# Substitutions in a minibinder against an ABC transporter subunit

Target, an ABC transporter ATP-binding protein from Thermotogales: MMLKVENLKKFYGEKPAVDGISFEVEKGEVFAILGPNGAGKTTTLKCIVGLRKISSGKIELEGTFTYLPEEKKLYPYLKVREIVSLFKRIGKNFHEERSLKMLERYGIDPNEKIVNLSHGMRTILYLSLVLAEDVDLYILDEPTWGLDPIVRSEILEHIRSLTYRKLARKHIPFMGS

Starting binder, 63 residues: VAVVMSFNVDVDAESSSDEEILEAARELVEELEEALGPDVPVRALFRLPPRFRIYGSRFRRRR

This is the structural model for those sequences.
């Protein structure tokens, strides 16, 4: 068991955003939260990661996690290479080479400001940062929104490779240097 | 390693029937299962806006 959510409720004043949900996520599993706009998906994820205070219920999370927010406007005036450098300093077992390889594959210019990227390119940038971290749980809010079907399929396949049971887990570099 | 993801079900919740919304959700689950393959367990929680208070459908796919 990696994540347990018990009777999660989140209200803004009297307006319910999440009205009593429970679920569990196990190691090696992909868990999807589906729904139309207004279904409380983003609020649920923000509660799980601690960016929103729950109104009631319980959240238990084991291990390390990373978070891809719905709003891909974080750090809008940094250049692409600058946010990669930031993740080298603050990321959770961040593997810069994986991030850069993904950016090169999708033609994302390291000298461009994040705010000037298309929504799809910005999504790919943030995916390259998050998926290059070696953590126990990846929490991804609408990770393929705005991507064409081919790119979406490729991103889902990348996510599959993270969770696949033969465990091609990224090697943590030896710290003997 | 585990993954939690959210996906928008692309329907107008105010004008679509519950059946239309559920069918769109099923299509999305099928896409995820195809992309993730049979060796990755996929489960889904389906949500509607709070007015309907439906505690999502759980889809547990074969591992």
């Amino acid at each position: 068991m990696m994540l347990k959510v018990e009777n999660l409720k989140k209200f803004y004043g009297e307006k319910p955003a999440v009205d009593g949900i429970s679920f569990e996520v196990e190691k090696g599993e992909v868990f999807a939260i589906l729904g139309p706009n207004g279904a409380g998906k983003t609020t649920t994820l923000k509660c799980i990661v601690g960016l929103r205070k729950i109104s009631s219920g319980k959240i238990e999370l084991e291990g390390t996690f990373t978070y891809l927010p719905e709003e891909k406007k974080l750090y809008p005036y940094l250049k692409v290479r600058e946010i990669v450098s930031l993740f080298k300093r603050i990321g959770k077992n961040f593997h810069e080479e994986r991030s850069l390889k993904m950016l090169e594959r999708y033609g994302i210019d390291p000298n461009e400001k994040i705010v000037n990227l298309s929504h799809g390119m910005r999504t790919i940038l943030y995916l390259s940062l998050v998926l290059a971290e070696d953590v126990d749980l990846y929490i991804l809010d609408e990770p393929t929104w705005g991507l064409d079907p081919i790119v979406r399929s490729e991103i889902l396949e990348h996510i599959r490779s993270l969770t696949y049971r033969k465990l091609a887990r990224k090697h943590i570099p030896f710290m003997g240097s | 390693v585990a993954v939690v993801m959210s996906f928008n079900v692309d329907v107008d919740a105010e004008s679509s029937s519950d059946e239309e919304i559920l069918e769109a959700a099923r299509e999305l689950v099928e896409e995820l299962e195809e992309a993730l393959g049979p060796d990755v367990p996929v489960r889904a929680l389906f949500r509607l806006p709070p007015r309907f208070r439906i505690y999502g459908s759980r889809f547990r796919r074969r591992r």

The binder's first strand ran between two target segments, G28 to G35 and D136 to E142, hydrogen-bonding to both backbones. Its second strand paired with target V30 to L34, and its helix lay against target R152, L156 and R160. All structures and effects on binding described here were computed, not measured.

## A2->V

Binder A2 touched target M2. With A2->V applied, predicted binding stayed flat. Valine met target V25 and L137 instead and kept the backbone bonds, which probably mattered more. The substitution was not kept.

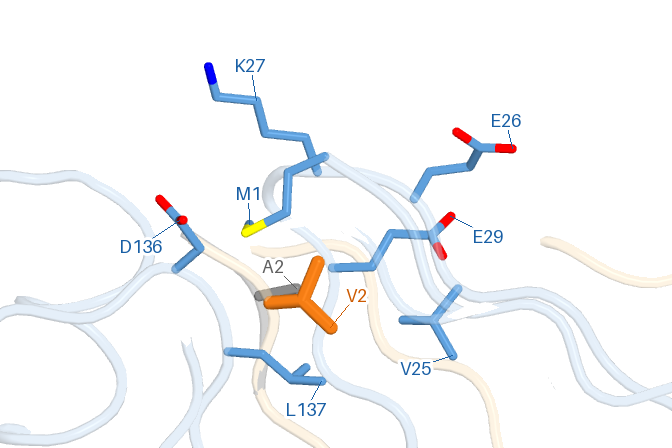
A2->V near target V25 and L137, with the old side chain gray, the new one orange and target residues blue. Here and below, any dashes link polar atoms that lie close in one sampled model; the text counts only contacts that most of the models share.

## Y55->D

Binder Y55, in the third strand, had no lasting contact with the target. Introducing Y55->D left predicted affinity unchanged. Aspartate also stayed clear of the interface and was not adopted.

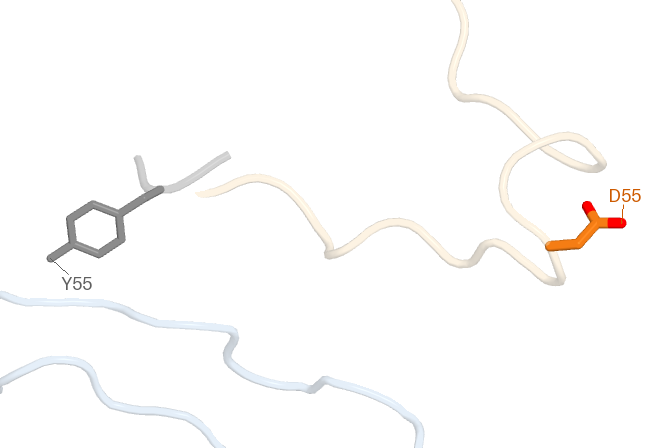
Y55->D, with the old binder overlaid on the new pose and no target residue close enough to draw.

## P50->I

Binder P50 sat in a loop against target P16. P50->I left modelled binding as it was. Isoleucine extended the contact along target A17 to D19, but binder L48 lost target P36, perhaps offsetting the gain. Proline stayed.

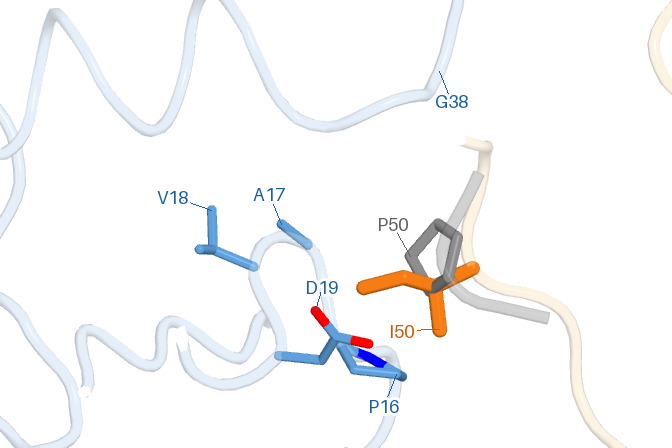
P50->I beside target P16, A17, V18 and D19.

## V9->L

Binder V9, just past the first strand, rested on target L34 and G35. The V9->L mutant, set against the starting design, was a stronger predicted binder. Leucine had the same partners, so its longer side chain may simply have filled the space better. This became the best design so far.

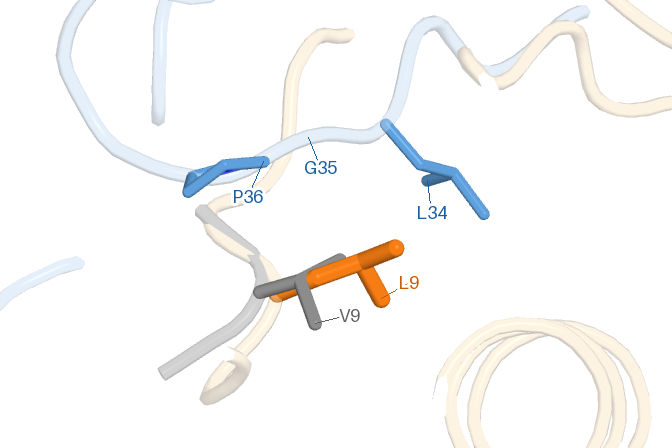
V9->L beside target L34, G35 and P36.

## R43->H

Binder R43, in the second strand, formed a salt bridge with target E29 and a hydrogen bond to the E24 backbone. When R43->H was applied, predicted binding fell. Histidine preserved the strand pairing but lost both polar links, probably being too short and mostly uncharged. Arginine stayed.

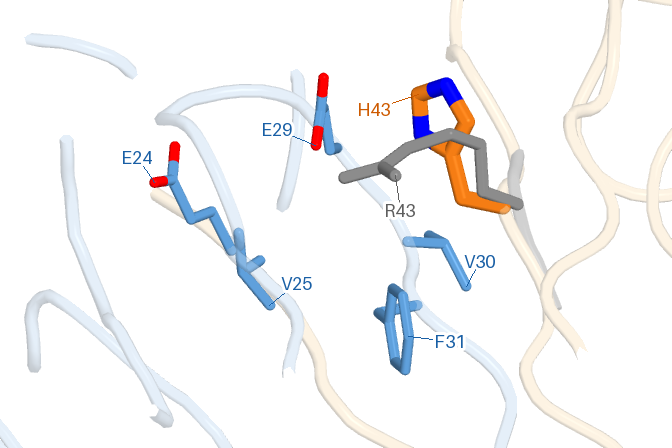
R43->H near target E24, E29 and F31.

## A2->S + M5->R + L28->E

Binder A2 touched target M2, binder M5 lay among target L140, P143 and I159, and binder L28 met target L34. Introducing the three substitutions greatly decreased predicted affinity, and they were discarded. Serine gained hydrogen bonds, arginine bonded to target T144, and glutamate paired with target R152, but the side-chain contacts with L140, I159 and L34 disappeared. Placing charges on greasy surfaces was the likely cost, though no single substitution could be blamed.

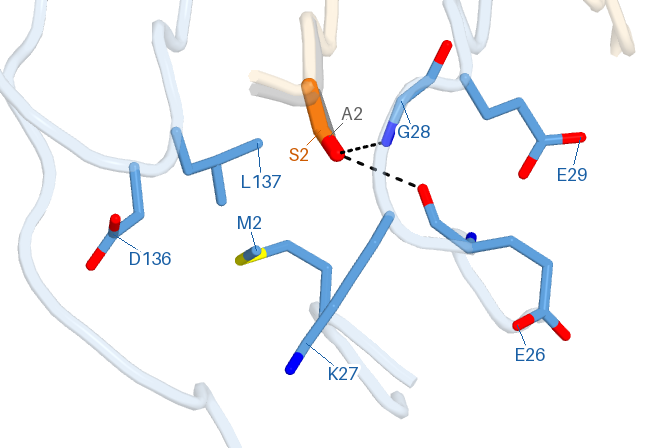
A2->S near target M2, E26 and G28.

## M5->A

Here binder M5, with its contacts to target L140, P143 and I159, was changed alone. M5->A weakened modelled binding and was dropped. Of those three partners alanine reached only P143, suggesting that it left a hydrophobic pocket underfilled.

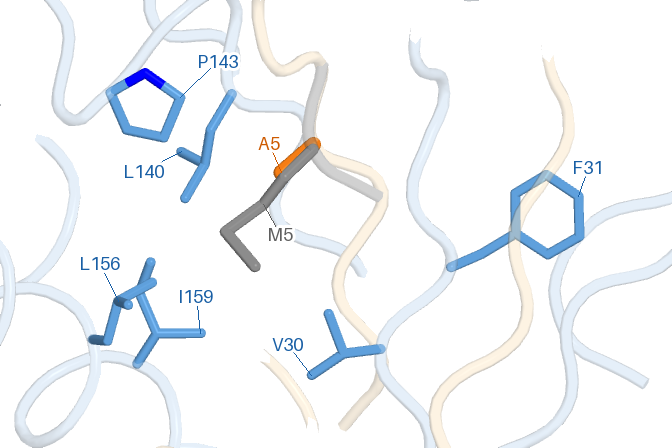
M5->A among target L140, P143 and I159.

## N8->D + F46->I + F52->Y

Binder N8 hydrogen-bonded to the target N37 backbone, while binder F46 and F52 touched target L34 and I21, respectively. The triple mutant was a stronger predicted binder and became the best design so far. Aspartate added a salt bridge to target K41, despite the like charge of E142 nearby. Isoleucine only grazed L34, and tyrosine added a hydrogen bond to the target S22 backbone. Either new polar link could have helped, but neither was tested alone.

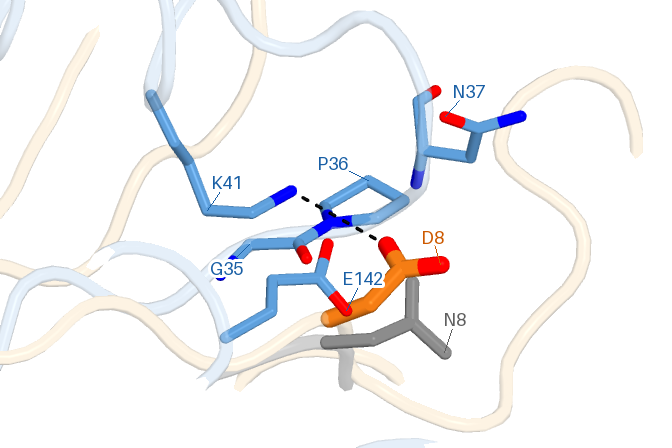
N8->D near target N37, K41 and E142.

## S6->Y

Binder S6 hydrogen-bonded to target D141 and the E142 backbone. With S6->Y applied, predicted binding went down. The ring lay against target I33, K41, L45 and D141, but these contacts apparently did not repay the loss of serine's polar bonds. Serine stayed.

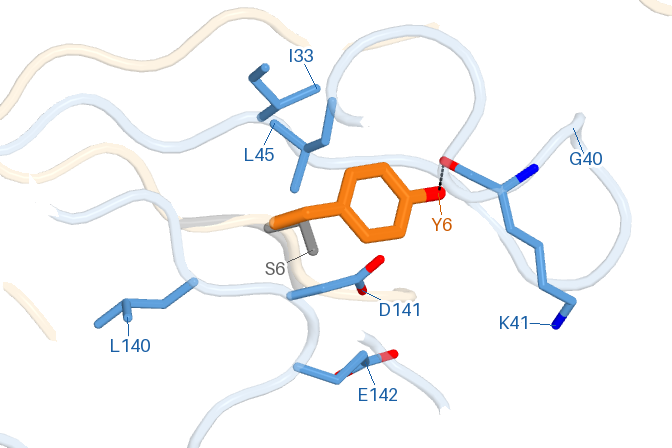
S6->Y among target I33, K41, L45 and D141.

## V3->S

Binder V3 nestled against target Y138, L140 and I159. Introducing V3->S decreased predicted affinity, and the mutant was set aside. Serine kept the backbone pairing but lost all three contacts, probably because it was too small and polar for this hydrophobic patch.

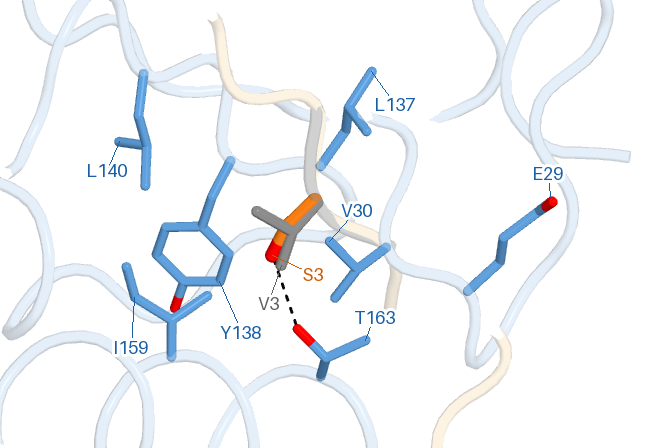
V3->S near target Y138, L140 and I159.

## V1->L + V3->F + R58->A

Binder V1 touched target Y138 and L162, binder V3 occupied the adjoining hydrophobic patch, and binder R58 was away from the interface. Together these substitutions left modelled binding as it was. Leucine reached target T163 and K166, phenylalanine added target V30, L162 and T163, and alanine made no contact. The patch seemed to accept extra bulk without rewarding it, and none of the three was kept.

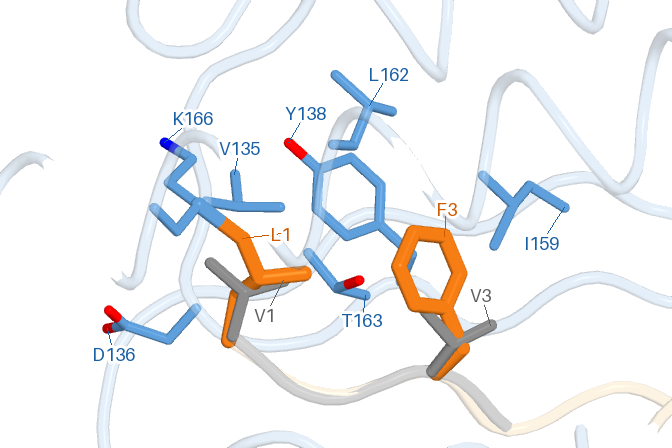
V3->F and V1->L near target Y138, I159, L162, T163 and K166.

## F59->L

Binder F59, near the C-terminus, had no regular partner on the target. The F59->L mutant was predicted to bind about as well as the best design so far. Leucine found no partner either and was not retained.

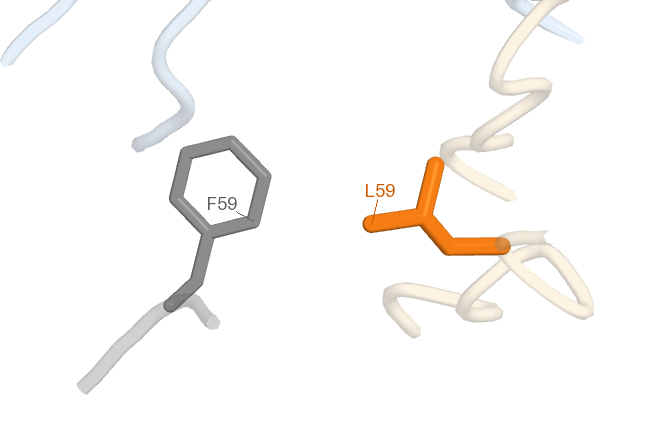
F59->L, with the old binder superimposed on the new pose and no target residue near enough to show.

## M5->W + S6->R + E31->Q

Binder M5 filled the pocket at target L140 and I159, binder S6 bonded to target D141, and binder E31, on the helix, paired with target R152. With all three substitutions applied, predicted binding stayed flat. Tryptophan kept L140 and I159 and added target I155 and L156. Arginine formed salt bridges with target E70 and D141 but approached the positive K41, while glutamine traded R152 for a hydrogen bond to target W145. Gains and losses may have cancelled, and the set was not adopted.

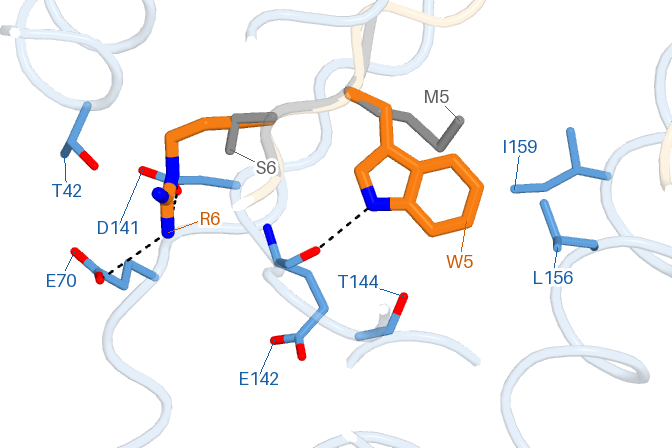
S6->R and M5->W near target E70, D141, L156 and I159.

## L9->V

Binder L9 lay on target L34 and G35. Introducing L9->V, a return to the starting residue, decreased predicted affinity. Valine kept the same partners, but binder V11 lost its contact with target P36, a contact that had arrived with leucine. Leucine may therefore have helped seat the loop, and it was retained.

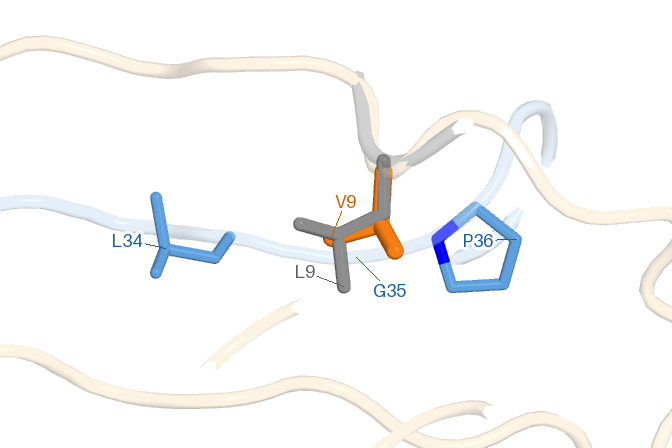
L9->V beside target L34, G35 and P36.

## E31->I

Binder E31 formed a salt bridge with target R152. E31->I weakened modelled binding and was dropped. Isoleucine only brushed R152 and, unlike the earlier glutamine, offered no substitute hydrogen bond, which suggested a preference for a polar side chain.

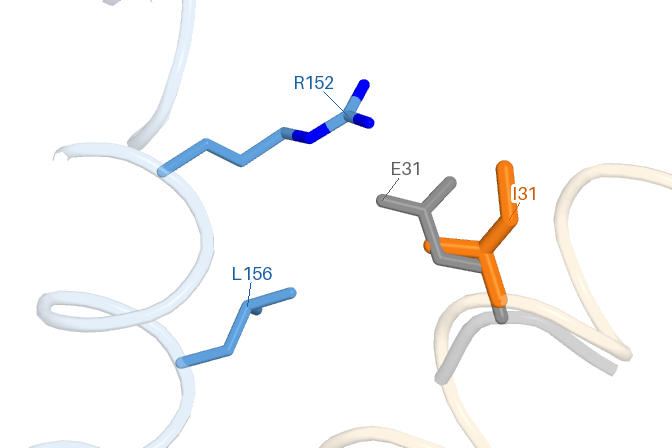
E31->I near target R152 and L156.

## D8->S + Y52->T + F59->H

Binder D8 paired with target K41, binder Y52 engaged target I21 and S22, and binder F59 was free of the target. This mutant was an equivalent predicted binder and was not carried forward. Serine hydrogen-bonded to target N37, K41 and E142, while threonine and histidine made no persistent contacts. Serine's bonds may have stood in for the salt bridge.

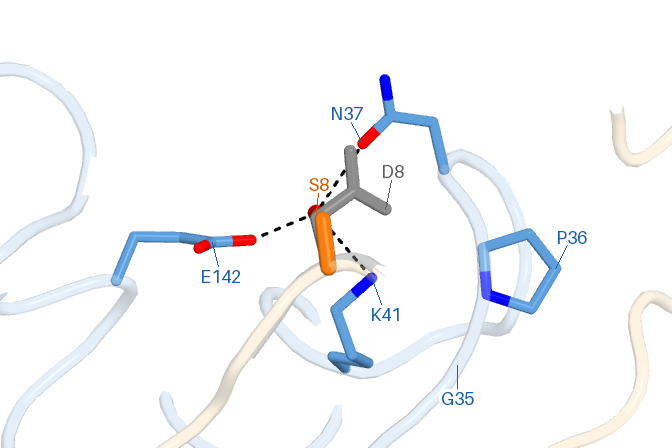
D8->S near target N37, K41 and E142.

## A2->G + Y52->Q + F59->Q

Binder A2 touched target M2, binder Y52 met target I21 and S22, and binder F59 lay outside the interface. When these substitutions were applied, predicted binding held level. Glycine kept only the backbone bonds, and neither glutamine engaged the target. The original side chains appeared dispensable, but they stayed.

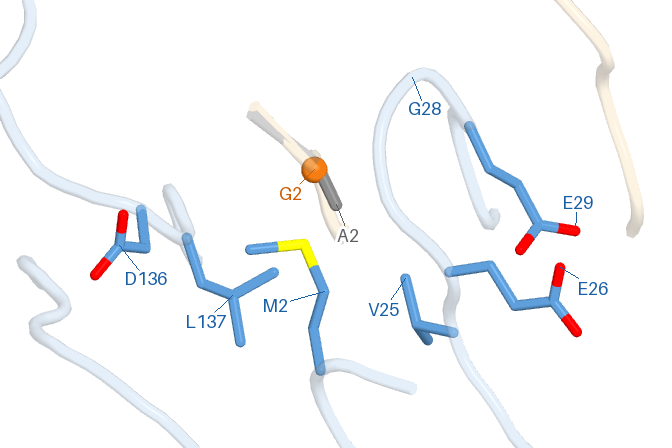
A2->G near target M2, D136 and L137.

## P49->G

Binder P49, in the loop after the second strand, touched target P36 and A39. Introducing P49->G increased predicted affinity, giving a new best design so far. Glycine made no lasting contact, so contacts did not explain the gain. A more flexible backbone may have let the loop relax.

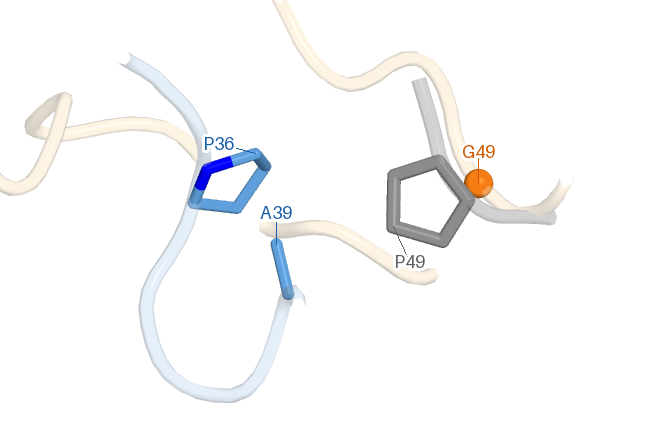
P49->G near target P36 and A39.

## D8->Y

Binder D8 touched target N37 and E142 and formed a salt bridge with target K41. D8->Y weakened modelled binding and was not kept. Tyrosine lay against target P36 and N37 but lost the link to K41 that both aspartate and serine had made, the probable cause of the decline.

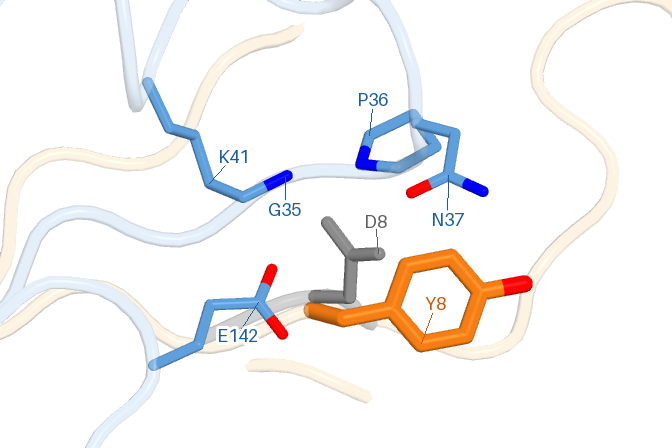
D8->Y near target P36, N37 and K41.

## The final design and the target's preferences

The best design overall carried N8->D + V9->L + F46->I + P49->G + F52->Y. It was predicted to bind far more strongly than the starting design, with a confidently modelled interface.

Final binder: VAVVMSFDLDVDAESSSDEEILEAARELVEELEEALGPDVPVRALIRLGPRYRIYGSRFRRRR

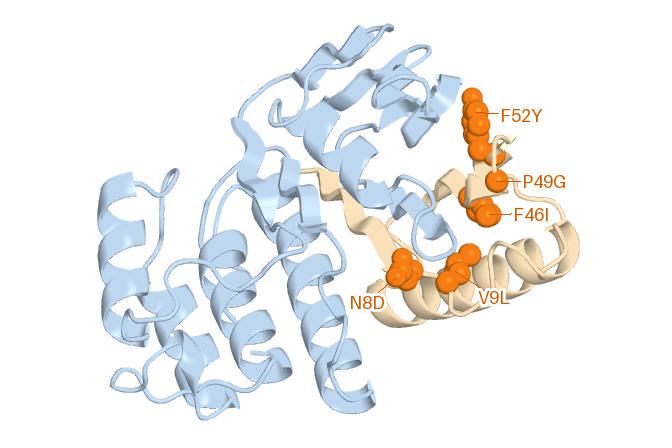
The final complex, with the target pale blue, the binder pale orange and the side chains that differ from the start as orange spheres.

The predictions favored a binder whose first two strands paired with the target's backbone, supported by a few well-matched side chains. Binder positions 3 and 5 called for hydrophobic residues large enough to reach target L140 and I159. Valine and methionine sufficed, and aromatic rings were tolerated in combination with other changes. Leucine was preferred to valine at binder position 9, over target L34 and G35, and glycine to proline at position 49.

Around this core, the predictions favored polar partners: serine at binder position 6 for target D141, aspartate or possibly serine at 8 for target K41, glutamate at 31 for target R152, and arginine at 43 for target E29. Binder positions 2, 50, 52, 55, 58 and 59 appeared permissive. The changes to avoid were shrinking the side chains at 3 and 5, placing tyrosine at 6 or 8, giving up the salt bridges at 31 and 43 without replacement, and probably putting charge against the target's hydrophobic surfaces.